# Mutational analysis of a minibinder against a NadR/Ttd14 AAA domain

The target was a NadR/Ttd14 AAA domain-containing protein, possibly represented by only one of its domains.

Target sequence: MYKPNFFVVTGGPGAGKTTVMEELRLRGAVTVAESGRCIIREQLASGGDALPWRNTRKYSELMLQYAIRDFENHKEAEELCFFDRGIPDVLGYSRLIGLNEWDELRSAASCYRYNKRVFLFPPWREIYCTDEERKQDFELAVETCEEMKRTYGALGYTVTPVPLLSVRERTDYMLDFLRKEKECGR

Starting 63-residue minibinder: MKRFSAKKILKAIKKLVRRYIKGEISKKTLIKRVKRYLNFFGFIPSDEFVELVVKDMLKRFKE

This is the structural model for those sequences.
């Protein structure tokens, strides 16, 4: 299933992705939030063990199920849809955390196709390099971004880093990028 | 080389909980450190969210 109006936004935490997603929403785009907090809240409320620190495999399986549901729930939409992470993010995280990939995950990543243009939010080096704990956080954020670039690239997506700019400027960059691609006969 | 793994995160969380139970770190420090680990699962949690997670960790670990 291919949705040319579906655009993935990916990257590590703390890179300003959430604020840009909110700005896109305020400008009238459809935005789809990541599911991690929702899954954790539901598991805590139900006494479930599908938590990243208890059963990482079951947590990842739920992340895939929610990502597929989010794709299917928007499949009739004709407007621009920006996804705060996509199905391939689950594959990338599985590789980062050393989980064995399973057949449904590989199949879903190949079969549910977003627009080939993926926007990557790189980590801000200056924010992370102020003390030893933040330096370790930066290294993890860099590894996350590198894995997402590798994972999406291997699936045939074109990964485009979003410049380190203000929220408004980053949002303008993304929308201008897509407008220019459309004008070039796509 | 991959430097981030579920095993490392789980081990680090277990170590933090043990240190808190032993009185080596404060509850405030435990909450702060757990918040940082949650960031790497792809979201920025509220303090309320982190407290719910810590409460569950302590309940399950002590029992």
């Amino acid at each position: 299933m291919y949705k040319p109006n579906f655009f993935v936004v990916t990257g590590g935490p703390g890179a300003g992705k959430t604020t840009v997603m909110e700005e896109l929403r305020l400008r009238g785009a459809v935005t789809v939030a990541e599911s991690g907090r929702c899954i954790i809240r539901e598991q805590l409320a139900s006494g479930g063990d599908a938590l990243p620190w208890r059963n990482t495999r079951k947590y990842s399986e739920l992340m895939l199920q929610y990502a597929i549901r989010d794709f299917e729930n928007h499949k009739e939409a004709e407007e621009l849809c920006f996804f705060d992470r996509g199905i391939p993010d689950v594959l990338g995280y599985s590789r980062l955390i050393g989980l064995n990939e399973w057949d449904e995950l590989r199949s879903a990543a190949s079969c549910y196709r977003y627009n080939k243009r993926v926007f990557l939010f790189p980590p801000w080096r200056e924010i992370y390099c102020t003390d030893e704990e933040r330096k370790q956080d930066f290294e993890l954020a860099v590894e996350t971004c590198e894995e997402m670039k590798r994972t999406y690239g291997a699936l045939g997506y074109t990964v485009t880093p979003v410049p380190l700019l203000s929220v408004r400027e980053r949002t303008d960059y993304m929308l201008d990028f897509l407008r220019k691609e459309k004008e070039c006969g796509r | 080389m991959k430097r981030f793994s579920a095993k490392k995160i789980l081990k680090a969380i277990k170590k933090l909980v043990r240190r808190y139970i032993k009185g080596e770190i404060s509850k405030k420090t435990l909450i702060k450190r757990v918040k940082r680990y949650l960031n790497f699962f792809g979201f920025i949690p509220s303090d309320e969210f982190v407290e719910l997670v810590v409460k569950d960790m302590l309940k399950r670990f002590k029992e």

The target site combined loop residues, including Pro52, Trp53 and Arg54, with helical surfaces around Arg37, Ile97 and Leu140. No experiments contributed to this work; all structures and binding effects were computational predictions. Each variant was built from, and compared with, the best design so far, termed the template. All mutations were in the binder.

## Lys2→Tyr

Lys2, in the N-terminal loop, only grazed target Glu143. Grafting tyrosine onto this position left the predicted grip about the same. The ring lay against target Arg95, Leu96 and Gly98, but these contacts brought no evident benefit, and the starting design remained the template.

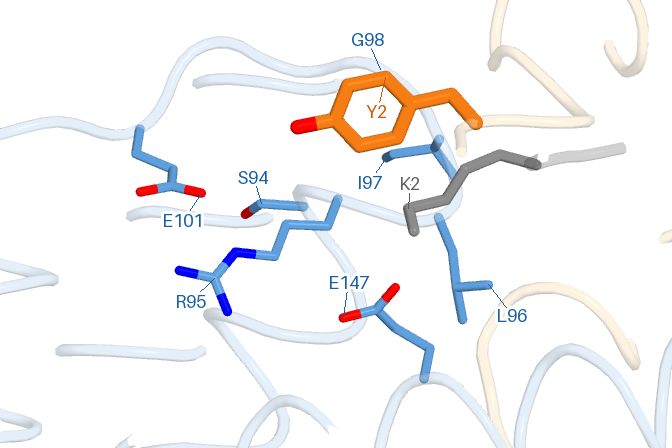
Lys2→Tyr near target Arg95, Leu96 and Gly98, with the old side chain gray, the new one orange and target residues blue. Each close-up shows one of several predicted models, with close polar atoms joined by dashes; the text counts only contacts that most of the models share.

## Phe4→Ser + Gly42→Gln + Val53→Met + Asp56→Trp

In the loops, Phe4 covered target Leu96, Ile97 and Leu140, while Gly42 skirted target Arg85 and Tyr93. In helix 3, Val53 and Asp56 met target Trp53 and Leu44, respectively. The variant was predicted to bind far less avidly. No reliable pose emerged, although losing the Phe4 ring plausibly contributed.

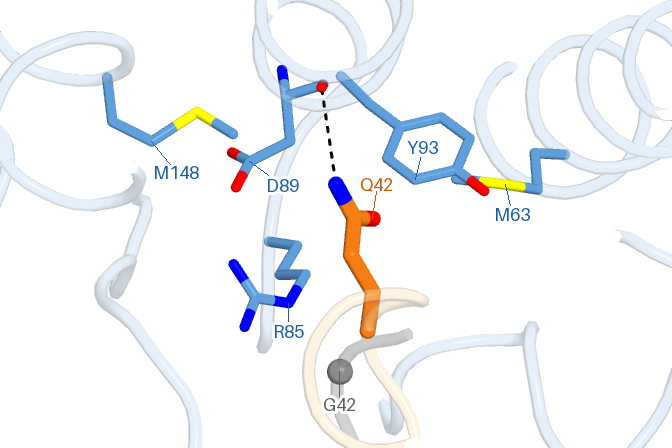
Gly42→Gln near target Arg85 and Tyr93.

## Arg3→Glu + Ala6→Leu + Arg33→Leu + Phe49→Trp

Arg3 paired with target Glu143, Ala6 met target Thr56 and Ile97, Arg33 brushed target Glu133, and Phe49 rested on target Arg37, Ile40 and Arg41. The model suggested lower affinity. The binder could not be placed confidently, so charge repulsion and crowding remained conjectures.

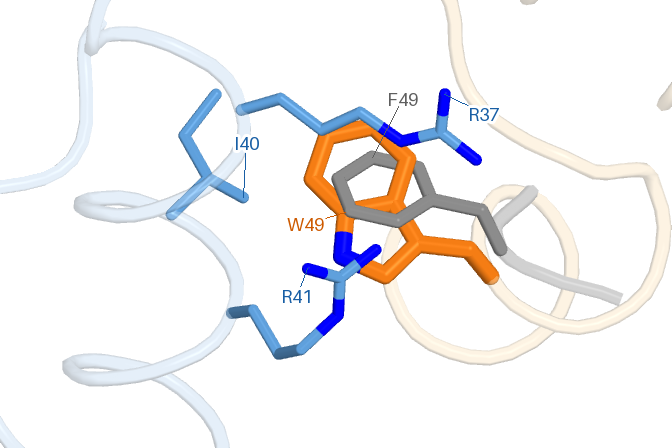
Phe49→Trp beside target Arg37, Ile40 and Arg41.

## Ile9→Met

Ile9, in helix 1, had no stable target contact. The Ile9→Met variant was expected to bind more tightly and became the template. Met9 reached target Leu140, probably because its unbranched side chain extends farther. Binder Phe40 gained contacts with target Tyr93 and Ile97, while binder Ala6 and Leu10 lost some, suggesting that the interface had resettled.

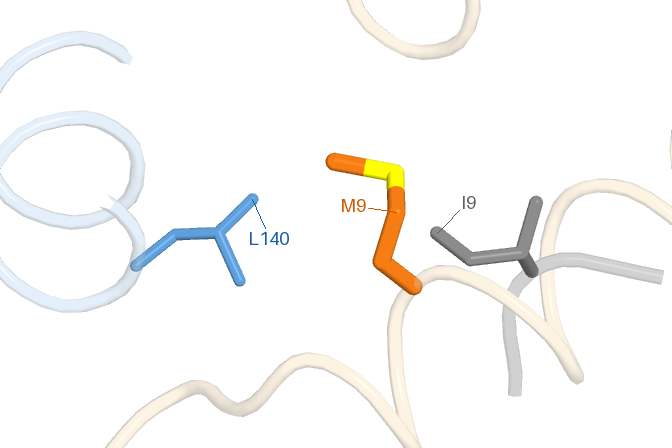
Ile9→Met beside target Leu140.

## Lys7→His + Leu10→Ala + Phe41→Ile + Phe43→Tyr

Lys7 lay on target Ile97, and Leu10 was peripheral. Phe41 contacted target Pro52 and Tyr59, while Phe43 spanned target Glu34, Gly36, Arg37 and Ile40. Introducing these mutations loosened the modelled grip. His7 disengaged, Ile41 exchanged target Tyr59 for Tyr93, and Tyr43 kept only target Arg37. Poorer aromatic packing was a likely cause.

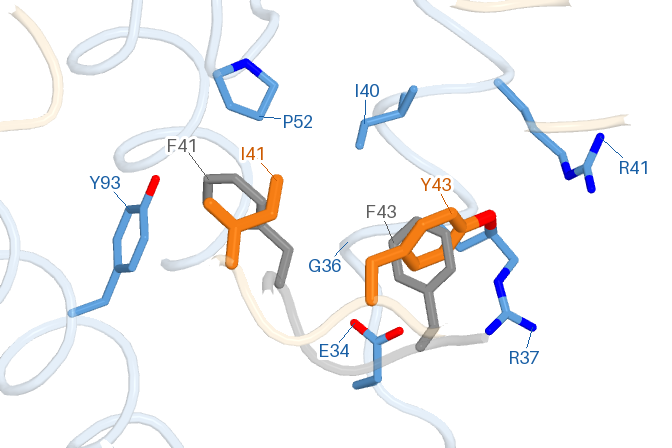
Phe43→Tyr + Phe41→Ile near target Arg37, Pro52 and Tyr93.

## Lys7→Ile + Leu38→Trp + Ile44→Asp

Lys7 touched target Ile97, Leu38 in helix 2 met target Trp53, and the Ile44 backbone hydrogen-bonded to target Arg37. Much less avid binding was predicted, with no dependable pose. Tryptophan may have been too bulky, or aspartate costly to bury.

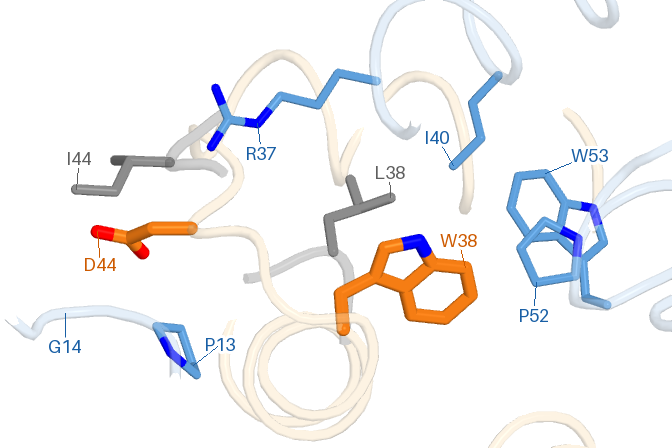
Leu38→Trp + Ile44→Asp near target Pro13, Arg37 and Trp53.

## Arg36→Tyr + Leu52→Gln + Met57→Ile + Arg60→Trp

Arg36 formed salt bridges with target Glu133 and Asp137. In helix 3, Leu52 was marginal, Met57 met target Trp53, and Arg60 contacted target Gly48 and Arg54. Computed affinity fell. Ile57 and Trp60 preserved packing, but Tyr36 scarcely reached the target, suggesting that the lost charge pairing mattered.

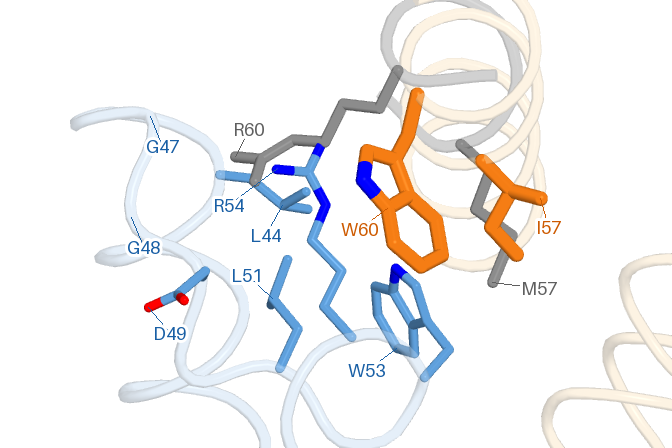
Arg60→Trp + Met57→Ile near target Trp53 and Arg54.

## Lys7→Trp + Phe49→Ala + Asp56→Phe + Met57→Ile

Lys7 contacted target Ile97, while Phe49, Asp56 and Met57 held helix 3 against the target's Arg37 helix and Trp53. The variant was expected to bind far more weakly. Its placement was uncertain, but alanine would probably have left the space of the Phe49 ring unfilled.

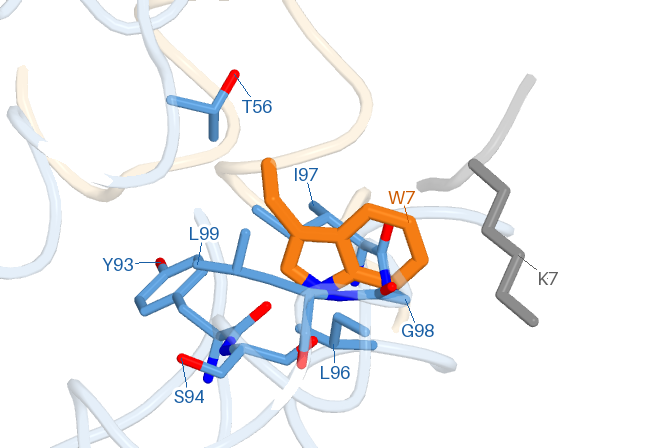
Lys7→Trp, laid onto the template's pose, near target Thr56 and Ile97.

## Ala6→Met + Phe40→Met + Phe41→Arg + Phe43→His

Ala6 contacted target Leu96 and Glu143, and Phe40 met target Tyr93, Ile97 and Leu140. Phe41 and Phe43 covered the patches around target Pro52 and Ile40. Grafting on these mutations greatly weakened the predicted grip. No convincing complex resulted; placing polar groups against those largely nonpolar patches may have been responsible.

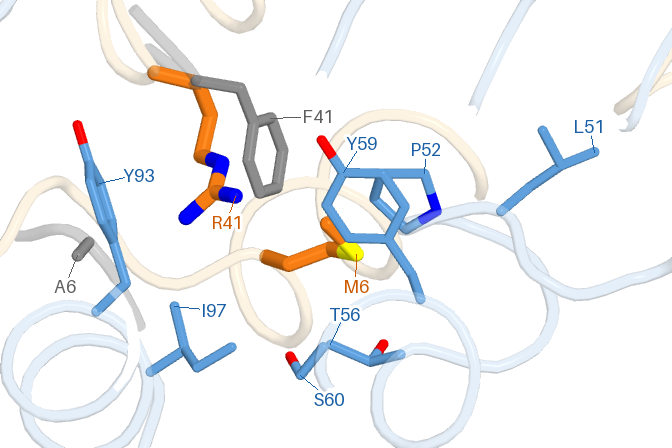
Ala6→Met + Phe41→Arg, laid onto the template's pose, near target Pro52, Tyr59 and Ile97.

## Lys7→Glu + Tyr37→Phe + Arg60→Met

Lys7 rested on target Ile97, and Tyr37 on target Pro52 and Trp53. Arg60 hydrogen-bonded to the target Gly48 backbone but lay beside the target's similarly charged Arg54. The variant was predicted to bind far more avidly and became the template.

Met60 still lay against target Arg54, Phe37 kept the ring's contacts, and Glu7 made no lasting contact. Binder Ala6 regained its backbone hydrogen bond to target Ile97. Relief of charge repulsion was a plausible explanation, although no mutation was tested alone.

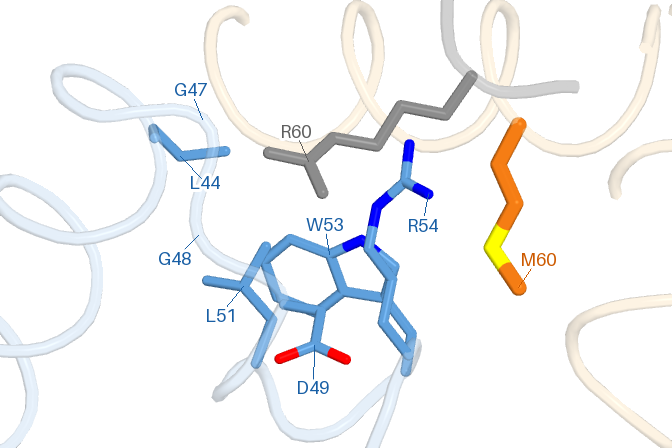
Arg60→Met near target Gly48, Trp53 and Arg54.

## Arg36→His + Asn39→Phe + Phe49→Leu

Arg36 engaged target Gln136 and Asp137, Asn39 grazed target Pro13 and Leu140, and Phe49 covered target Arg37, Ile40 and Arg41. The model left affinity about where it was, and the template was retained. Phe39 added packing around target Pro13 and Leu140, perhaps offsetting the replacement of a salt bridge by a His36 hydrogen bond and the withdrawal of Leu49 from target Ile40.

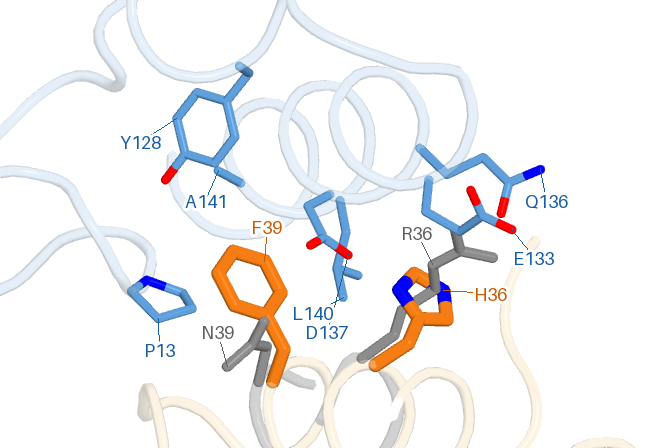
Asn39→Phe + Arg36→His near target Pro13, Asp137 and Leu140.

## Arg3→Gln + Phe37→Leu + Phe43→Pro

Arg3 now paired with target Glu139, Phe37 met target Pro52 and Trp53, and Phe43 covered target Gly36, Arg37 and Ile40. Much weaker binding was expected. The binder shifted, Gln3 and Leu37 disengaged, and Pro43 offered only a backbone hydrogen bond to target Arg37. The lost rings had probably helped to orient the binder.

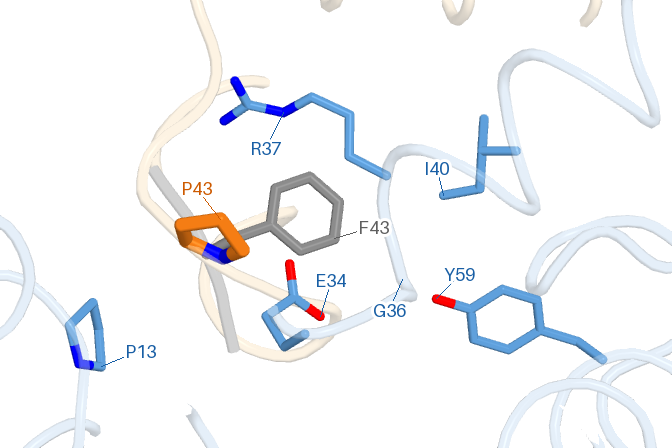
Phe43→Pro near target Gly36, Arg37 and Ile40.

## Ile13→Leu + Phe40→Met + Phe49→Leu + Met60→Leu

Ile13 lacked a consistent contact, Phe40 touched target Leu140, Phe49 lay along the target's Arg37 helix, and Met60 met target Arg54. Together these mutations improved the predicted grip and were carried forward. Leu60 reached target Trp53 as well as Arg54, and Leu13 brushed the same tryptophan. Met40 retained target Leu140, and Leu49 target Arg37 and Arg41. Fuller nonpolar enclosure of the tryptophan may have helped, though individual contributions were unresolved.

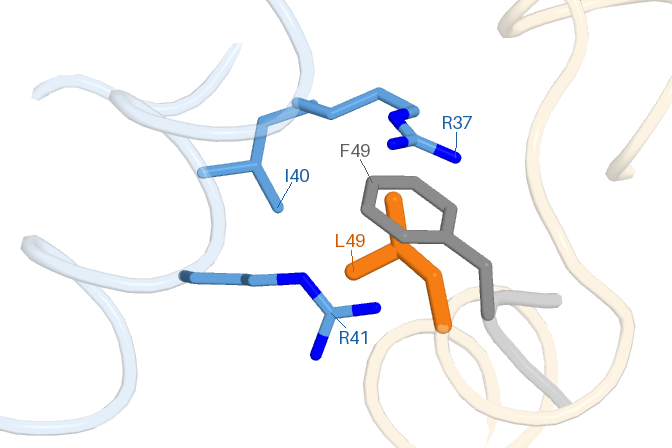
Phe49→Leu beside target Arg37, Ile40 and Arg41.

## Lys2→Ser + Met40→Phe + Phe41→Arg + Leu60→Met

Lys2 had no steady partner, Met40 touched target Leu140, and Leu60 met target Trp53 and Arg54. Phe41 sat among target Pro52, Thr56, Tyr59 and Ile97. The variant was predicted to bind less avidly. Arg41 hydrogen-bonded to target Tyr93 but abandoned most of the ring's partners, and binder Phe37 and Leu38 lost target Trp53. Burying a charge was plausibly costly, although the two reversions may also have contributed.

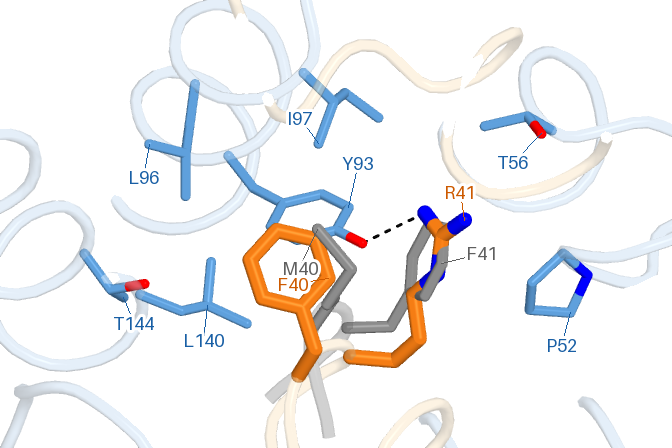
Phe41→Arg + Met40→Phe near target Pro52, Tyr93 and Leu140.

## Met1→His + Gly42→Lys + Phe43→Asn + Leu49→Gln

Met1 touched target Glu143, the Gly42 backbone hydrogen-bonded to target Arg85, and Phe43 and Leu49 covered the target's Arg37 helix. The model suggested far lower affinity. Asn43 and Gln49 hydrogen-bonded to that helix's backbone, apparently a poor substitute for nonpolar packing. His1 disengaged, Lys42 lost the backbone bond, and binder Glu48 lost its salt bridge to target Arg41.

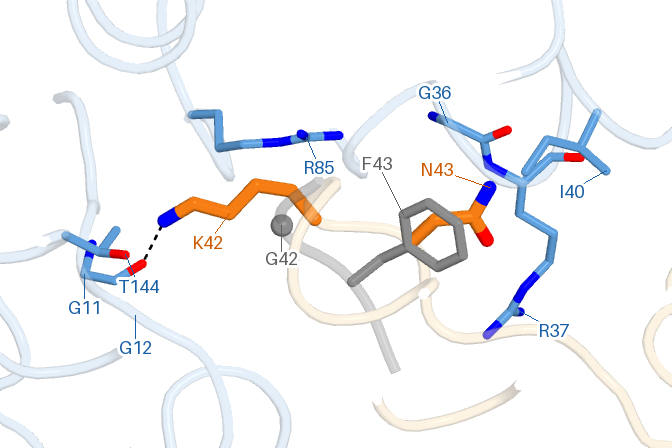
Phe43→Asn + Gly42→Lys near target Gly36, Arg37 and Arg85.

## Lys2→Glu + Ser5→Glu + Ala6→Arg + Phe37→Leu

Lys2 and Ser5 made little or no contact, the Ala6 backbone bonded to target Ile97, and Phe37 bridged target Pro52 and Trp53. The variant was expected to bind much more weakly. Arg6 added target Thr56, but Leu37 lost target Pro52, and binder Phe4, Met9 and Leu38 also shed contacts. This dispersed loss of hydrophobic packing probably outweighed the gain.

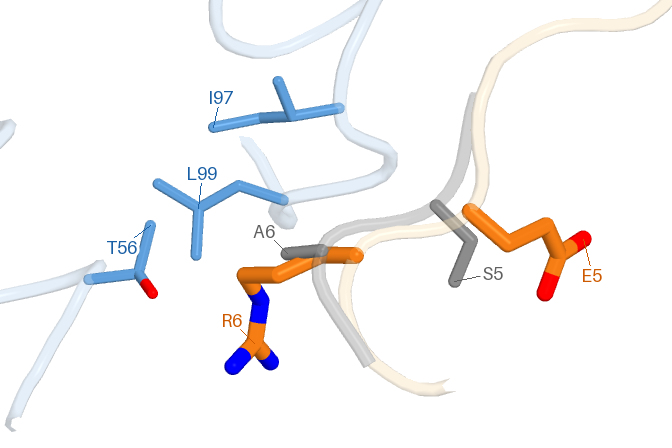
Ala6→Arg + Ser5→Glu near target Thr56 and Ile97.

## Ser5→Asn + Leu38→Tyr + Val53→Ile + Leu60→Gln

Ser5 skimmed target Ile97, while Leu38, Val53 and Leu60 surrounded target Trp53. Introducing these mutations greatly loosened the computed grip. Tyr38 instead contacted target Pro13, Asp137 and Leu140, and binder Phe37 and Gln60 lost the tryptophan. The cluster apparently rearranged, perhaps because tyrosine could not fit in place of leucine.

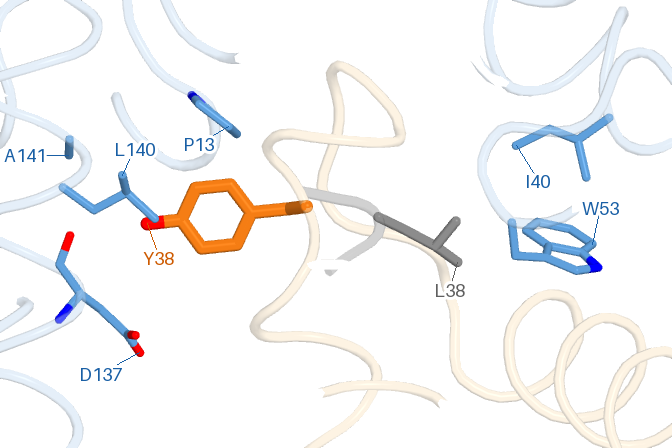
Leu38→Tyr near target Pro13, Trp53 and Leu140.

## The final design and the target's preferences

The best design carried Lys7→Glu + Ile9→Met + Ile13→Leu + Tyr37→Phe + Phe40→Met + Phe49→Leu + Arg60→Leu. It was predicted to bind far better than the starting design, through a confidently modelled interface.

Final sequence: MKRFSAEKMLKALKKLVRRYIKGEISKKTLIKRVKRFLNMFGFIPSDELVELVVKDMLKLFKE

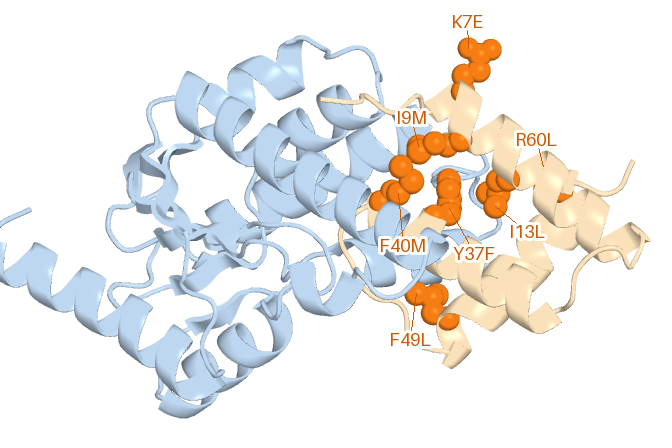
The final complex, with the target pale blue, the binder pale orange and side chains differing from the start as orange spheres.

The predictions favored a nonpolar enclosure of target Trp53, including binder Phe37, Leu38, Val53, Met57 and Leu60. They also favored phenylalanine at binder position 41, against target Pro52 and Tyr59, and at 43, against target Arg37 and Ile40. Leucine sufficed at binder position 49, while binder Phe4, Met9 and Met40 covered target Leu96, Ile97 and Leu140. Complementary charges accompanied this packing, notably binder Arg36 opposite target Asp137.

The modelling argued against polar replacements at binder positions 41, 43 and 49, leucine at 37, bulky aromatics at 38, and positive charge beside target Arg54. Among the retained mutations only Ile9→Met was tested alone, so the other preferences remained inferences from combined changes.